Design review: an antibody Fv against a DUF3630 domain-containing protein

The target is a DUF3630 domain-containing protein from Gammaproteobacteria, and the sequence used here may be only one domain of it. DUF marks a protein family of unknown function.

Target sequence: MAEKALFHQVHMKNGHKSWWDVVPAQSAKHAAACFQNNDIAVINVDCLGWCLVELAWDGNNVVFRANTDVCDCYFEPGVLGYDFLMNYFQVAVGEIMESVRESYDY

The binder is an antibody Fv, a heavy and a light variable domain, and the parent at the outset is this one.

Starting design: VH: QVQLVQSGAEVKKTGSSVKVSCKASGYNFNMLLIHWVRQAPGQALEWMGHFFIGLEIKKYNDKFKGRVTLTVDRSMSTAYMELSSLRSEDTAMYYCKTLVNLSSYWGQGTMVTVSS VL: DIVMTQSPDSLAVSLGERATINCKSSQSHLDDFLSRLFLTWYQQKPGQPPKLLIYWASKRASGVPDRFSGSGSGTDFTLTISSLQAEDVAVYYCQNFQDSRLTFGQGTKVEIK

Predicted structure:
């Protein structure tokens, strides 16, 4: 099962160290909020657009794979963004299936 | 640690409204899907609706259509459920709940008592 | 709308014996994997919010004893308590999240015979 979700590349620094990570979120502001704290400064957020996310079974858990312009991303329980994708997938799949059933009632 | 803390018990008259708050902490509020569930004394659990905060998607149980309003205050990490046109059968314990890292978290419950 | 029906409504079981609770959905248009994804079991004791027992139809939540197990797919699901303990006296609910709607069964009260 696959759906599209909105992804962001968040650029951060902590003192002299800098790095980036990819997170699903509704906006750049919300993506930044996933990381911003007293020790981490968000330098920039690049919107990666709507990317295809696949739901998969790894033998023990439901996991997500996403192909973005900057990486192939893997989300397992405890990884930042996993709960967002789990909730999104359950909500998105549910809305699609309800729409199909209502069509058949005609 | 993830925690949902709800507002206190309410005693309301028939025809009025109640607004229950649910403050979330210990997780990114914008990533949550918050469900509202009620339980009348001695009765089964009943889903009222949900708010997927990350995408601002709301869904309501059709049974409550027109009487339930779900809102959030992102700055306070707080979700709200307002039930209007209260009747005696709305007397129940009201819960907010969410799922984080495959664990279910429930607020402590808010007892709403509706009398004429 | 999907209706979740549990059977029986109440169940009396001797200590150490097996308790079996069934949950049936009125319909499902999902494959077996997706049907399990949306199915959850809760335990509720008086004066407490529900406690998560089983998610994805068969996965035990953290801290849930091995005597609890879940099975099923499609429209038919089962919660089994292999050896009932005194602390297992509670009301048990199945929950379905199909079609973006959270639907609970009516509950099954489990008592010591």
């Amino acid at each position: 099962m696959a759906e599209k979700a909105l992804f962001h590349q968040v650029h951060m620094k902590n003192g002299h160290k800098s790095w980036w990570d990819v997170v699903p979120a509704q906006s750049a502001k919300h993506a930044a909020a996933c990381f911003q704290n007293n020790d981490i400064a968000v330098i920039n957020v690049d919107c990666l657009g709507w990317c295809l996310v696949e739901l998969a079974w790894d033998g023990n858990n439901v996991v997500f794979r996403a192909n973005t312009d900057v990486c192939d991303c893997y989300f397992e329980p405890g990884v930042l963004g996993y709960d967002f994708l789990m909730n999104y997938f359950q909500v998105a799949v549910g809305e699609i299936m309800e729409s199909v059933r209502e069509s058949y009632d005609y | 640690q993830v925690q949902l803390v709800q507002s206190g018990a309410e005693v309301k008259k028939t025809g009025s409204s109640v607004k229950v708050s649910c403050k979330a902490s210990g997780y990114n509020f914008n990533m949550l899907l918050i469900h509202w569930v009620r339980q009348a004394p001695g009765q089964a659990l009943e889903w009222m609706g949900h708010f997927f905060i990350g995408l601002e998607i709301k869904k309501y149980n059709d049974k409550f259509k027109g009487r339930v309003t779900l809102t959030v205050d992102r700055s306070m990490s707080t979700a709200y459920m307002e039930l209007s046109s209260l009747r005696s059968e709305d007397t129940a314990m009201y819960y907010c709940k969410t799922l984080v890292n495959l664990s279910s978290y429930w607020g402590q419950g808010t007892m709403v008592t509706v009398s004429s | 709308d999907i209706v979740m029906t549990q059977s029986p409504d109440s169940l009396a079981v001797s200590l150490g014996e097996r308790a079996t609770i069934n949950c049936k959905s009125s319909q499902s248009h999902l494959d077996d994997f997706l049907s399990r994804l949306f199915l959850t079991w809760y335990q509720q004791k008086p004066g407490q919010p529900p406690k998560l027992l089983i998610y994805w139809a068969s996965k035990r939540a953290s801290g849930v004893p091995d005597r609890f197990s879940g099975s099923g797919s499609g429209t038919d699901f089962t919660l089994t308590i292999s050896s009932l303990q005194a602390e297992d006296v509670a009301v048990y609910y199945c929950q379905n999240f199909q079609d973006s709607r959270l639907t609970f069964g009516q509950g099954t009260k489990v008592e010591i015979k």

Numbering runs sequentially along each chain, so it does not follow the usual antibody schemes. Binder residues are always labelled heavy or light; a residue with no chain label belongs to the target.

The site combines helix residues such as H30, C34, F84, N87, V91 and E98 with strand residues L55, W57 and V62 and loop residues such as Q26, N60 and P77. It is mostly nonpolar, with acids E95 and E98 and the base R101 along one side. In the parent, heavy F52 lies against F84, N87, Y88 and V91, while heavy K59 forms salt bridges with E95 and E98. On the other chain, light F33 and W56 cover L55, W57 and their neighbors, and light D99 and R101 pair with R101 and E98 respectively. Structures and outcomes alike are computed from modelled complexes, not measured.

The first round makes three mutations in heavy CDR-H2: F52→L, I53→K and K59→D. Predicted binding is sharply reduced, and the parent stays. The model no longer places the antibody reliably, so there are no new contacts to compare. In the parent, heavy K59 pairs with E95 and E98, whereas I53 only grazes Q26. Aspartate at 59 would set a negative charge facing two others, a likely source of trouble, though the round cannot separate it from the loss of the F52 ring.

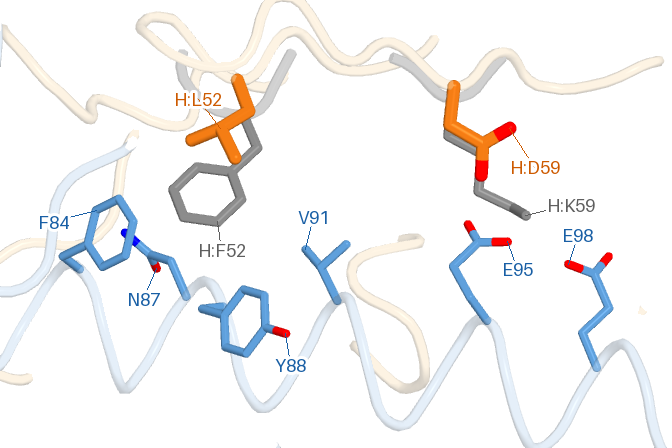
Heavy F52→L and K59→D in orange, laid onto the parent's pose with the old side chains in gray and target residues F84, N87, Y88, V91, E95 and E98 in blue. In every panel, a dashed line is a polar contact in that particular model; the text counts only contacts that most of the models share.

The next round combines heavy L32→V in CDR-H1 with light L37→M in CDR-L1 and light K59→I in CDR-L2. Predicted binding is again sharply reduced; the parent is kept. Heavy L32 and light L37 make only glancing contacts in the parent, while light K59 hydrogen-bonds to the side chain and backbone of N60. Isoleucine cannot replace those bonds, but without a dependable model of the variant, nothing shows whether that loss is what matters.

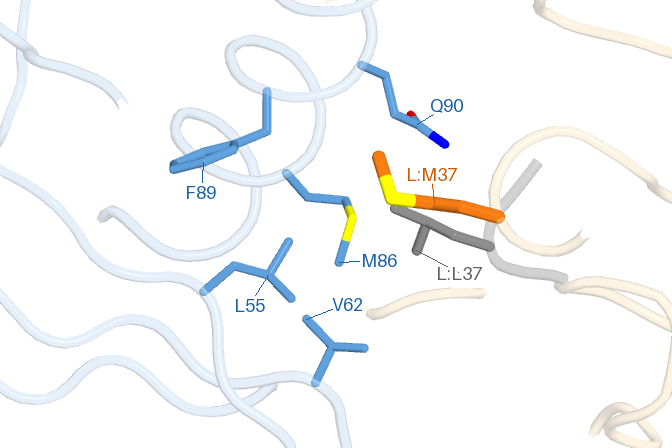
Light L37→M beside target residues L55, V62, M86, F89 and Q90.

Heavy F52→E in CDR-H2 is now paired with N101→S in CDR-H3. This too sharply reduces predicted binding, and the parent does not change. The phenylalanine had been resting on F84, N87, Y88 and V91; heavy N101 had hydrogen-bonded to the backbone of G78 and, through its own backbone, to D83. The modelled pose is too uncertain to show what replaces these contacts. A charged glutamate probably sits poorly against so nonpolar a surface, although the serine may contribute.

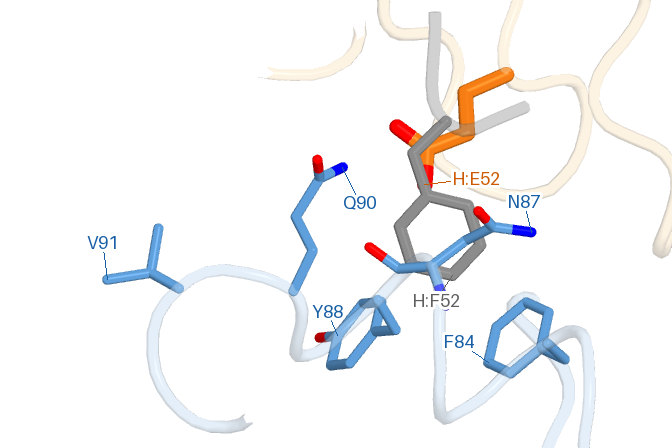
Heavy F52→E with target residues F84, N87, Y88, Q90 and V91.

Three light-chain mutations come together next: L30→K and F33→L in CDR-L1, and R101→Q in CDR-L3. Predicted binding is plainly reduced, so none is carried forward. Here the pose holds. Lysine 30 gives up M97 for M1 and gains a salt bridge with E3, and light L34 also reaches M1. Against that, leucine 33 keeps L55 but loses W57, light Q101 has no lasting contact, and heavy K59 loses its salt bridge with E95. Glutamine has no charge to pair with E98, which may outweigh the new bridge to E3.

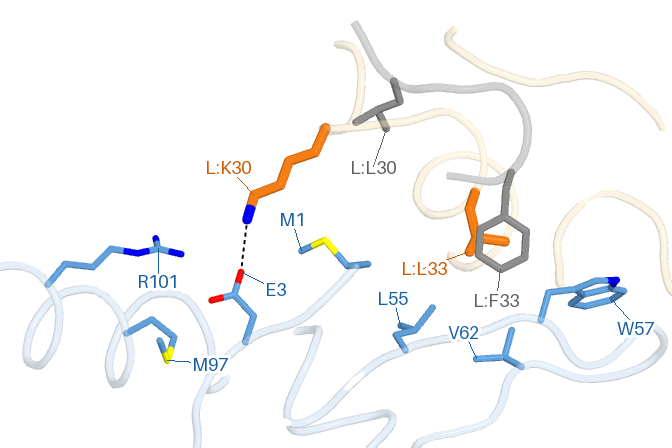
Light F33→L and L30→K with target residues M1, E3, L55, W57, V62, M97 and R101.

Heavy M31→R in CDR-H1 is tried with light F33→W in CDR-L1. Predicted binding is sharply reduced and the parent remains. Heavy M31 had packed against C34 and F84 while its backbone hydrogen-bonded to N87; light F33 had covered L55 and W57. The variant's placement is unreliable, so the fate of these contacts is unknown. Arginine would bring a positive charge to a largely nonpolar pocket, a plausible cost, but the larger ring at light 33 cannot be ruled out.

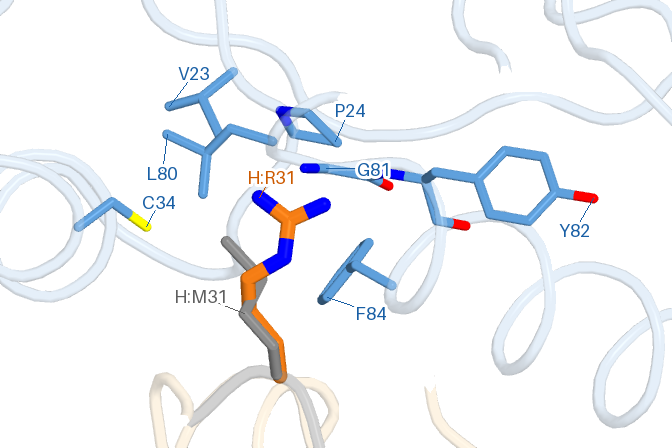
Heavy M31→R, laid onto the parent's pose, with target residues V23, P24, C34, L80, G81, Y82 and F84.

This round changes a ring on each chain: heavy F52→N in CDR-H2 and light W56→Y in CDR-L2. The result is another sharp reduction in predicted binding, and the parent stands. Light W56 had spread over W57, N61, V62 and M86, and heavy F52 over F84, N87, Y88 and V91. No trustworthy arrangement emerges for the variant. Asparagine is smaller and polar, so it probably covers the nonpolar surface poorly; how much the tyrosine adds is unresolved.

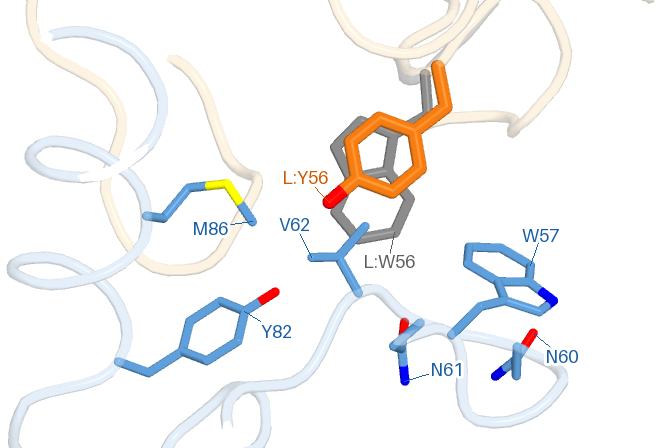
Light W56→Y, laid onto the parent's pose, with target residues W57, N60, N61, V62, Y82 and M86.

Heavy M31→Y in CDR-H1 goes in alongside light F97→W in CDR-L3. Predicted binding is improved, and both mutations pass into the new parent. Tyrosine 31 keeps C34, F84 and the backbone hydrogen bond to N87, then adds packing on G81 and a side-chain hydrogen bond to the backbone of P24. Light W97 still rests on Q90, as the phenylalanine did, and heavy K59 loses its bridge to E95. Tyrosine offers both an aromatic ring and a polar hydroxyl, which likely suits this spot, though the pair was not tested separately.

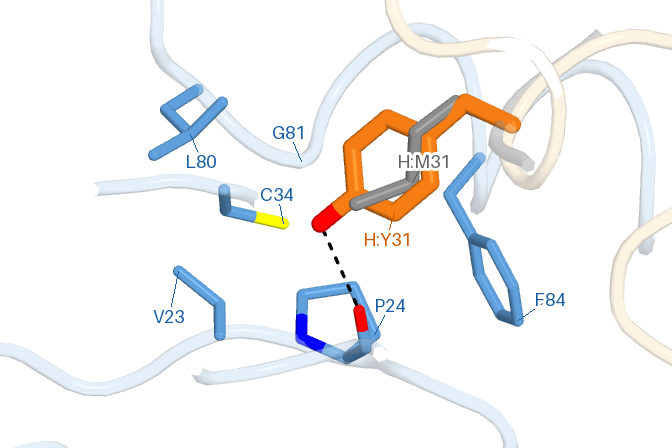
Heavy M31→Y with target residues V23, P24, C34, L80, G81 and F84.

Light H29→A in CDR-L1 is combined with W97→F in CDR-L3, the latter restoring the original residue. Predicted binding is sharply reduced, and the parent keeps its tryptophan. Light H29 had no lasting contact with the target, and light W97 packed on Q90, which phenylalanine had also done in the starting design. With no reliable pose for the variant, the contacts do not explain a drop this large.

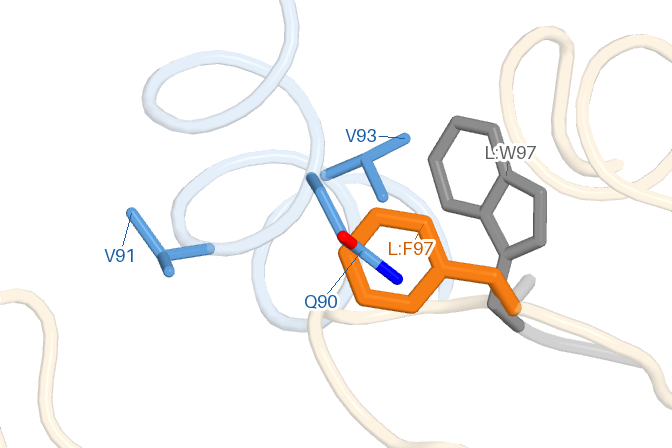
Light W97→F, laid onto the parent's pose, with target residues Q90, V91 and V93.

Heavy F52→W in CDR-H2 is joined by light Q98→M in CDR-L3. Predicted binding is sharply reduced, leaving the parent as it was. Light Q98 had only brushed M97, while heavy F52 held its place on F84, N87, Y88 and V91. The variant again lacks a settled pose. Tryptophan is nonpolar and aromatic but larger than phenylalanine, so a problem of size is possible here.

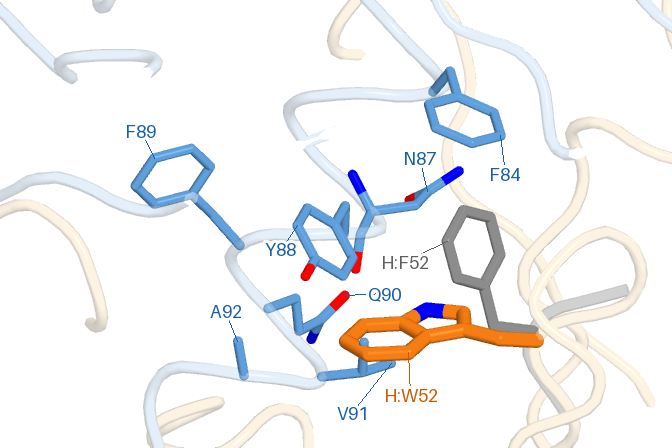
Heavy F52→W, laid onto the parent's pose, with target residues F84, N87, Y88, F89, Q90, V91 and A92.

Two first-loop positions change together: heavy N28→V in CDR-H1 and light L34→F in CDR-L1. Predicted binding is improved, and both join the parent. Valine 28 packs on C34, where asparagine had little contact, and phenylalanine 34 extends from M1 to V93 and M97. Elsewhere heavy Y31 reaches L80, heavy N101 hydrogen-bonds to the backbone of G78, and the backbone of heavy L55 bonds to Q26. Heavy L33 and F52 let go of V91, and light F33 of W57. The added nonpolar contact probably helps, with the credit shared.

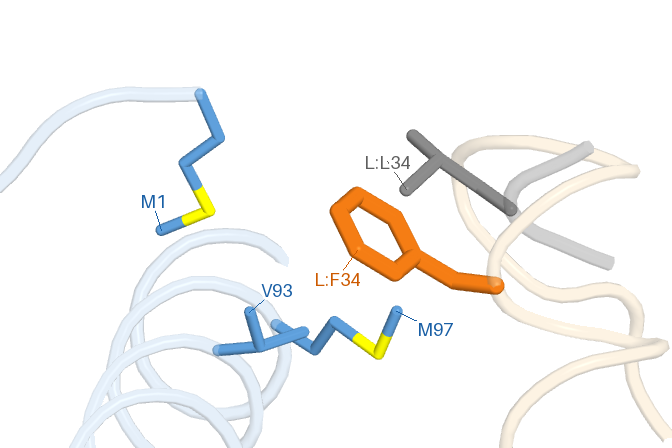
Light L34→F with target residues M1, V93 and M97.

The next three mutations are heavy I53→R in CDR-H2, light F33→M in CDR-L1 and light D99→Y in CDR-L3. Predicted binding is sharply reduced, and all three are dropped. Arginine 53 merely grazes Q26 and H30, and methionine 33 loses its firm hold on L55. Light Y99 still touches M97 and R101 but no longer has the salt bridge to R101. Heavy K59 regains E95 and light R101 regains E98, so not every change is unfavorable. Losing the charge pair at light 99 is a reasonable suspect, since tyrosine is neutral.

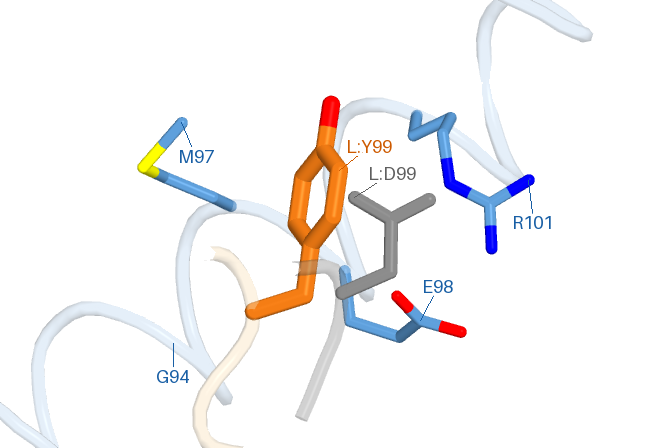
Light D99→Y with target residues G94, M97, E98 and R101.

Light L30→Y and F33→I both fall in CDR-L1. Predicted binding is sharply reduced, and the parent is retained. Tyrosine 30 swaps V100 for V93 while holding M97, but isoleucine 33 has no lasting contact where phenylalanine had packed on L55. Light Q27 also loses its packing and hydrogen bond with R101, and light F34 loses V93. Isoleucine's smaller, non-aromatic side chain may be too little to cover L55, although the tyrosine was never tried alone.

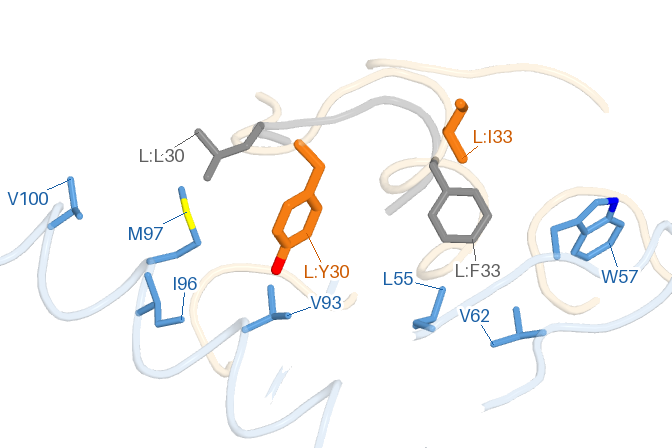
Light L30→Y and F33→I with target residues L55, W57, V62, V93, I96, M97 and V100.

Light F33→Y in CDR-L1 accompanies light K59→R in CDR-L2. Predicted binding is plainly reduced, so neither is kept. Tyrosine 33 still packs on L55. Arginine 59 retains the hydrogen bond to the backbone of N60 but exchanges the one to its side chain for N61, and it no longer packs on W57 and N60. Light F34 and F38 lose M97 and V93 respectively, while light R101 regains its bridge to E98. The extra hydroxyl at 33 may suit this nonpolar spot less well, but the contacts give no firm answer.

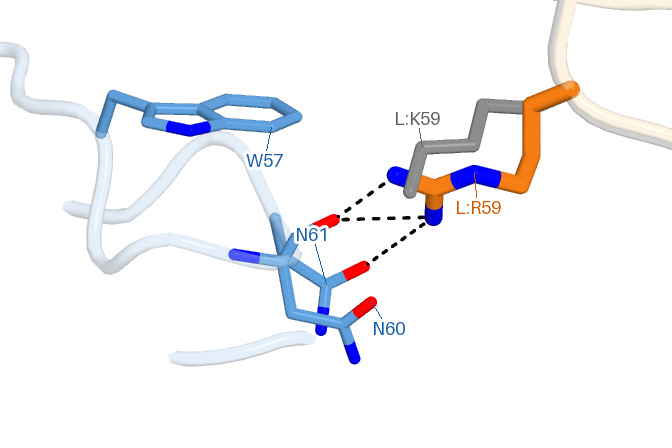
Light K59→R with target residues W57, N60 and N61.

Light F34→L and F38→L remove two rings from CDR-L1. Predicted binding is plainly reduced; both phenylalanines stay in the parent. Leucine 34 keeps M1 and M97 but loses V93, and leucine 38 has only slight contact with M97 where phenylalanine had packed on Q90 and V93. Heavy K59 does recover its bridge to E95. Leucine is smaller and lacks an aromatic ring, so poorer coverage around V93 is the likely cost, with no way to divide it between the two.

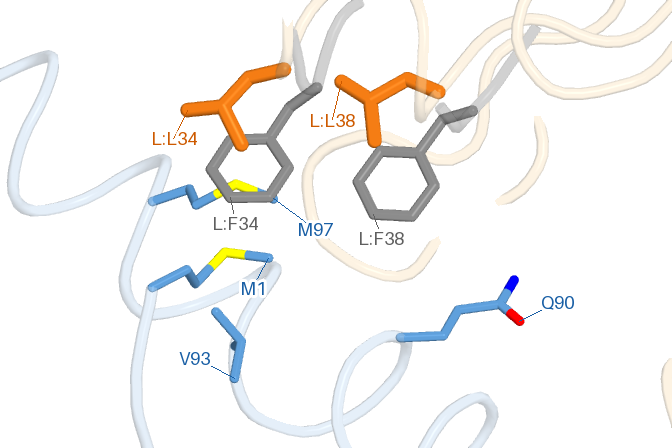
Light F34→L and F38→L with target residues M1, Q90, V93 and M97.

Heavy L33→I in CDR-H1 is paired with L102→G in CDR-H3. Predicted binding is sharply reduced, and the parent holds. Heavy L33 had packed on N87 and L102 on P77, but the variant yields no dependable pose. Glycine has no side chain with which to cover P77, a likely loss; the part played by the subtler change at 33 is unknown.

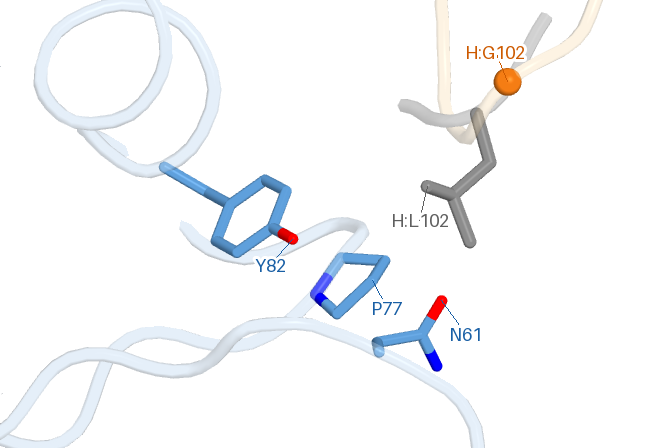
Heavy L102→G with target residues N61, P77 and Y82.

Heavy G54→D in CDR-H2 joins light K59→N in CDR-L2 and light W97→F in CDR-L3. Predicted binding is improved, and all three enter the parent. Glycine 54 had only a backbone hydrogen bond to Q26; aspartate packs on A25, Q26, H30 and F84, and its side chain hydrogen-bonds to H30 and the backbone of Q26. Asparagine 59 gives up the lysine's bonds to N60, and phenylalanine 97 keeps only Q90. Salt bridges return from heavy K59 to E95 and from light R101 to E98. The new polar contacts at 54 are the clearest gain, but the round does not isolate them.

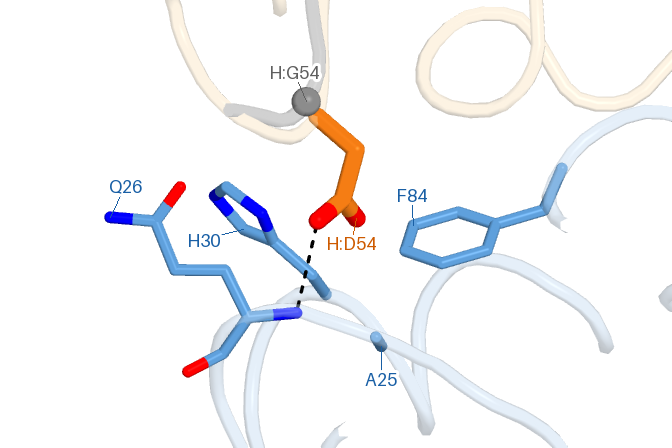
Heavy G54→D with target residues A25, Q26, H30 and F84.

Heavy D54→E and E56→Y sit close together in CDR-H2. Predicted binding is essentially unchanged, and the parent is not replaced. Glutamate 54 reproduces every contact of the aspartate, including the hydrogen bonds to H30 and the backbone of Q26. Heavy E56 had barely met Q26, and tyrosine there has no lasting contact; heavy N101 stops packing on G78. Both acids carry the same charge, which fits the similar result.

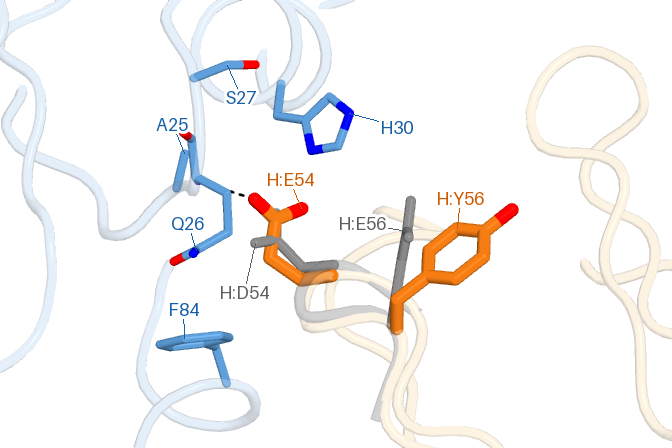
Heavy D54→E and E56→Y with target residues A25, Q26, S27, H30 and F84.

The best design is therefore the parent that entered that last comparison. It differs from the start by heavy N28→V, M31→Y and G54→D and light L34→F and K59→N, and its predicted binding is far better than the starting design's.

Best design: VH: QVQLVQSGAEVKKTGSSVKVSCKASGYVFNYLLIHWVRQAPGQALEWMGHFFIDLEIKKYNDKFKGRVTLTVDRSMSTAYMELSSLRSEDTAMYYCKTLVNLSSYWGQGTMVTVSS VL: DIVMTQSPDSLAVSLGERATINCKSSQSHLDDFFSRLFLTWYQQKPGQPPKLLIYWASNRASGVPDRFSGSGSGTDFTLTISSLQAEDVAVYYCQNFQDSRLTFGQGTKVEIK

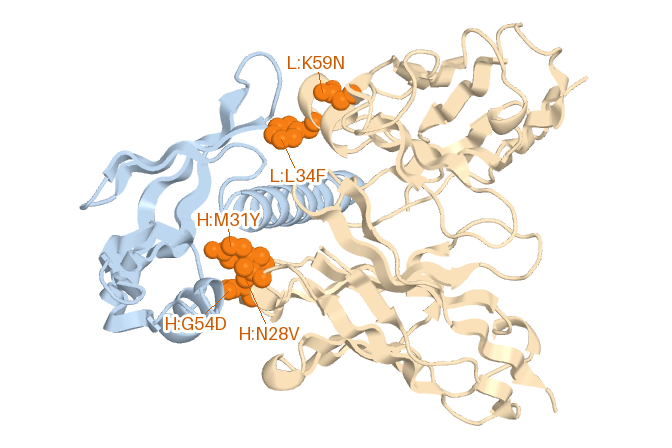
The whole final complex, with the target in pale blue, the binder in pale orange and the side chains that differ from the start as orange spheres.

What the predictions favor is a binder that covers the nonpolar surface with well-sized side chains and places charges only where the target can answer them. Heavy 52 is best left as phenylalanine: leucine, glutamate, asparagine and tryptophan all appear in sharply reduced rounds, though each had company. Light 33 also favors phenylalanine, since no round replacing it improves the prediction. Light 34 and 38 appear to want aromatic rings near V93, and light W56 is worth keeping over W57, V62 and M86.

At heavy 31, tyrosine suits the pocket formed by P24, C34, G81 and F84, while arginine appears only in a poor round. Valine at heavy 28 adds nonpolar contact with C34. An acid at heavy 54 can engage Q26 and H30, with aspartate and glutamate modelled alike. Heavy K59 should stay positive, facing E95 and E98, and light D99 and R101 are worth keeping for their pairing with R101 and E98.

Some positions look more forgiving. Light 97 accepts phenylalanine or tryptophan in improved designs, and light 59 accepts asparagine despite the lost hydrogen bonds, though isoleucine and arginine there accompany poorer results. The changes to avoid are charge or lost bulk at heavy 52, a negative charge at heavy 59, and glycine at heavy 102. A positive charge at heavy 53 also deserves caution, as both lysine and arginine there occur in sharply reduced rounds. Because every round combined mutations, these remain preferences to test one at a time.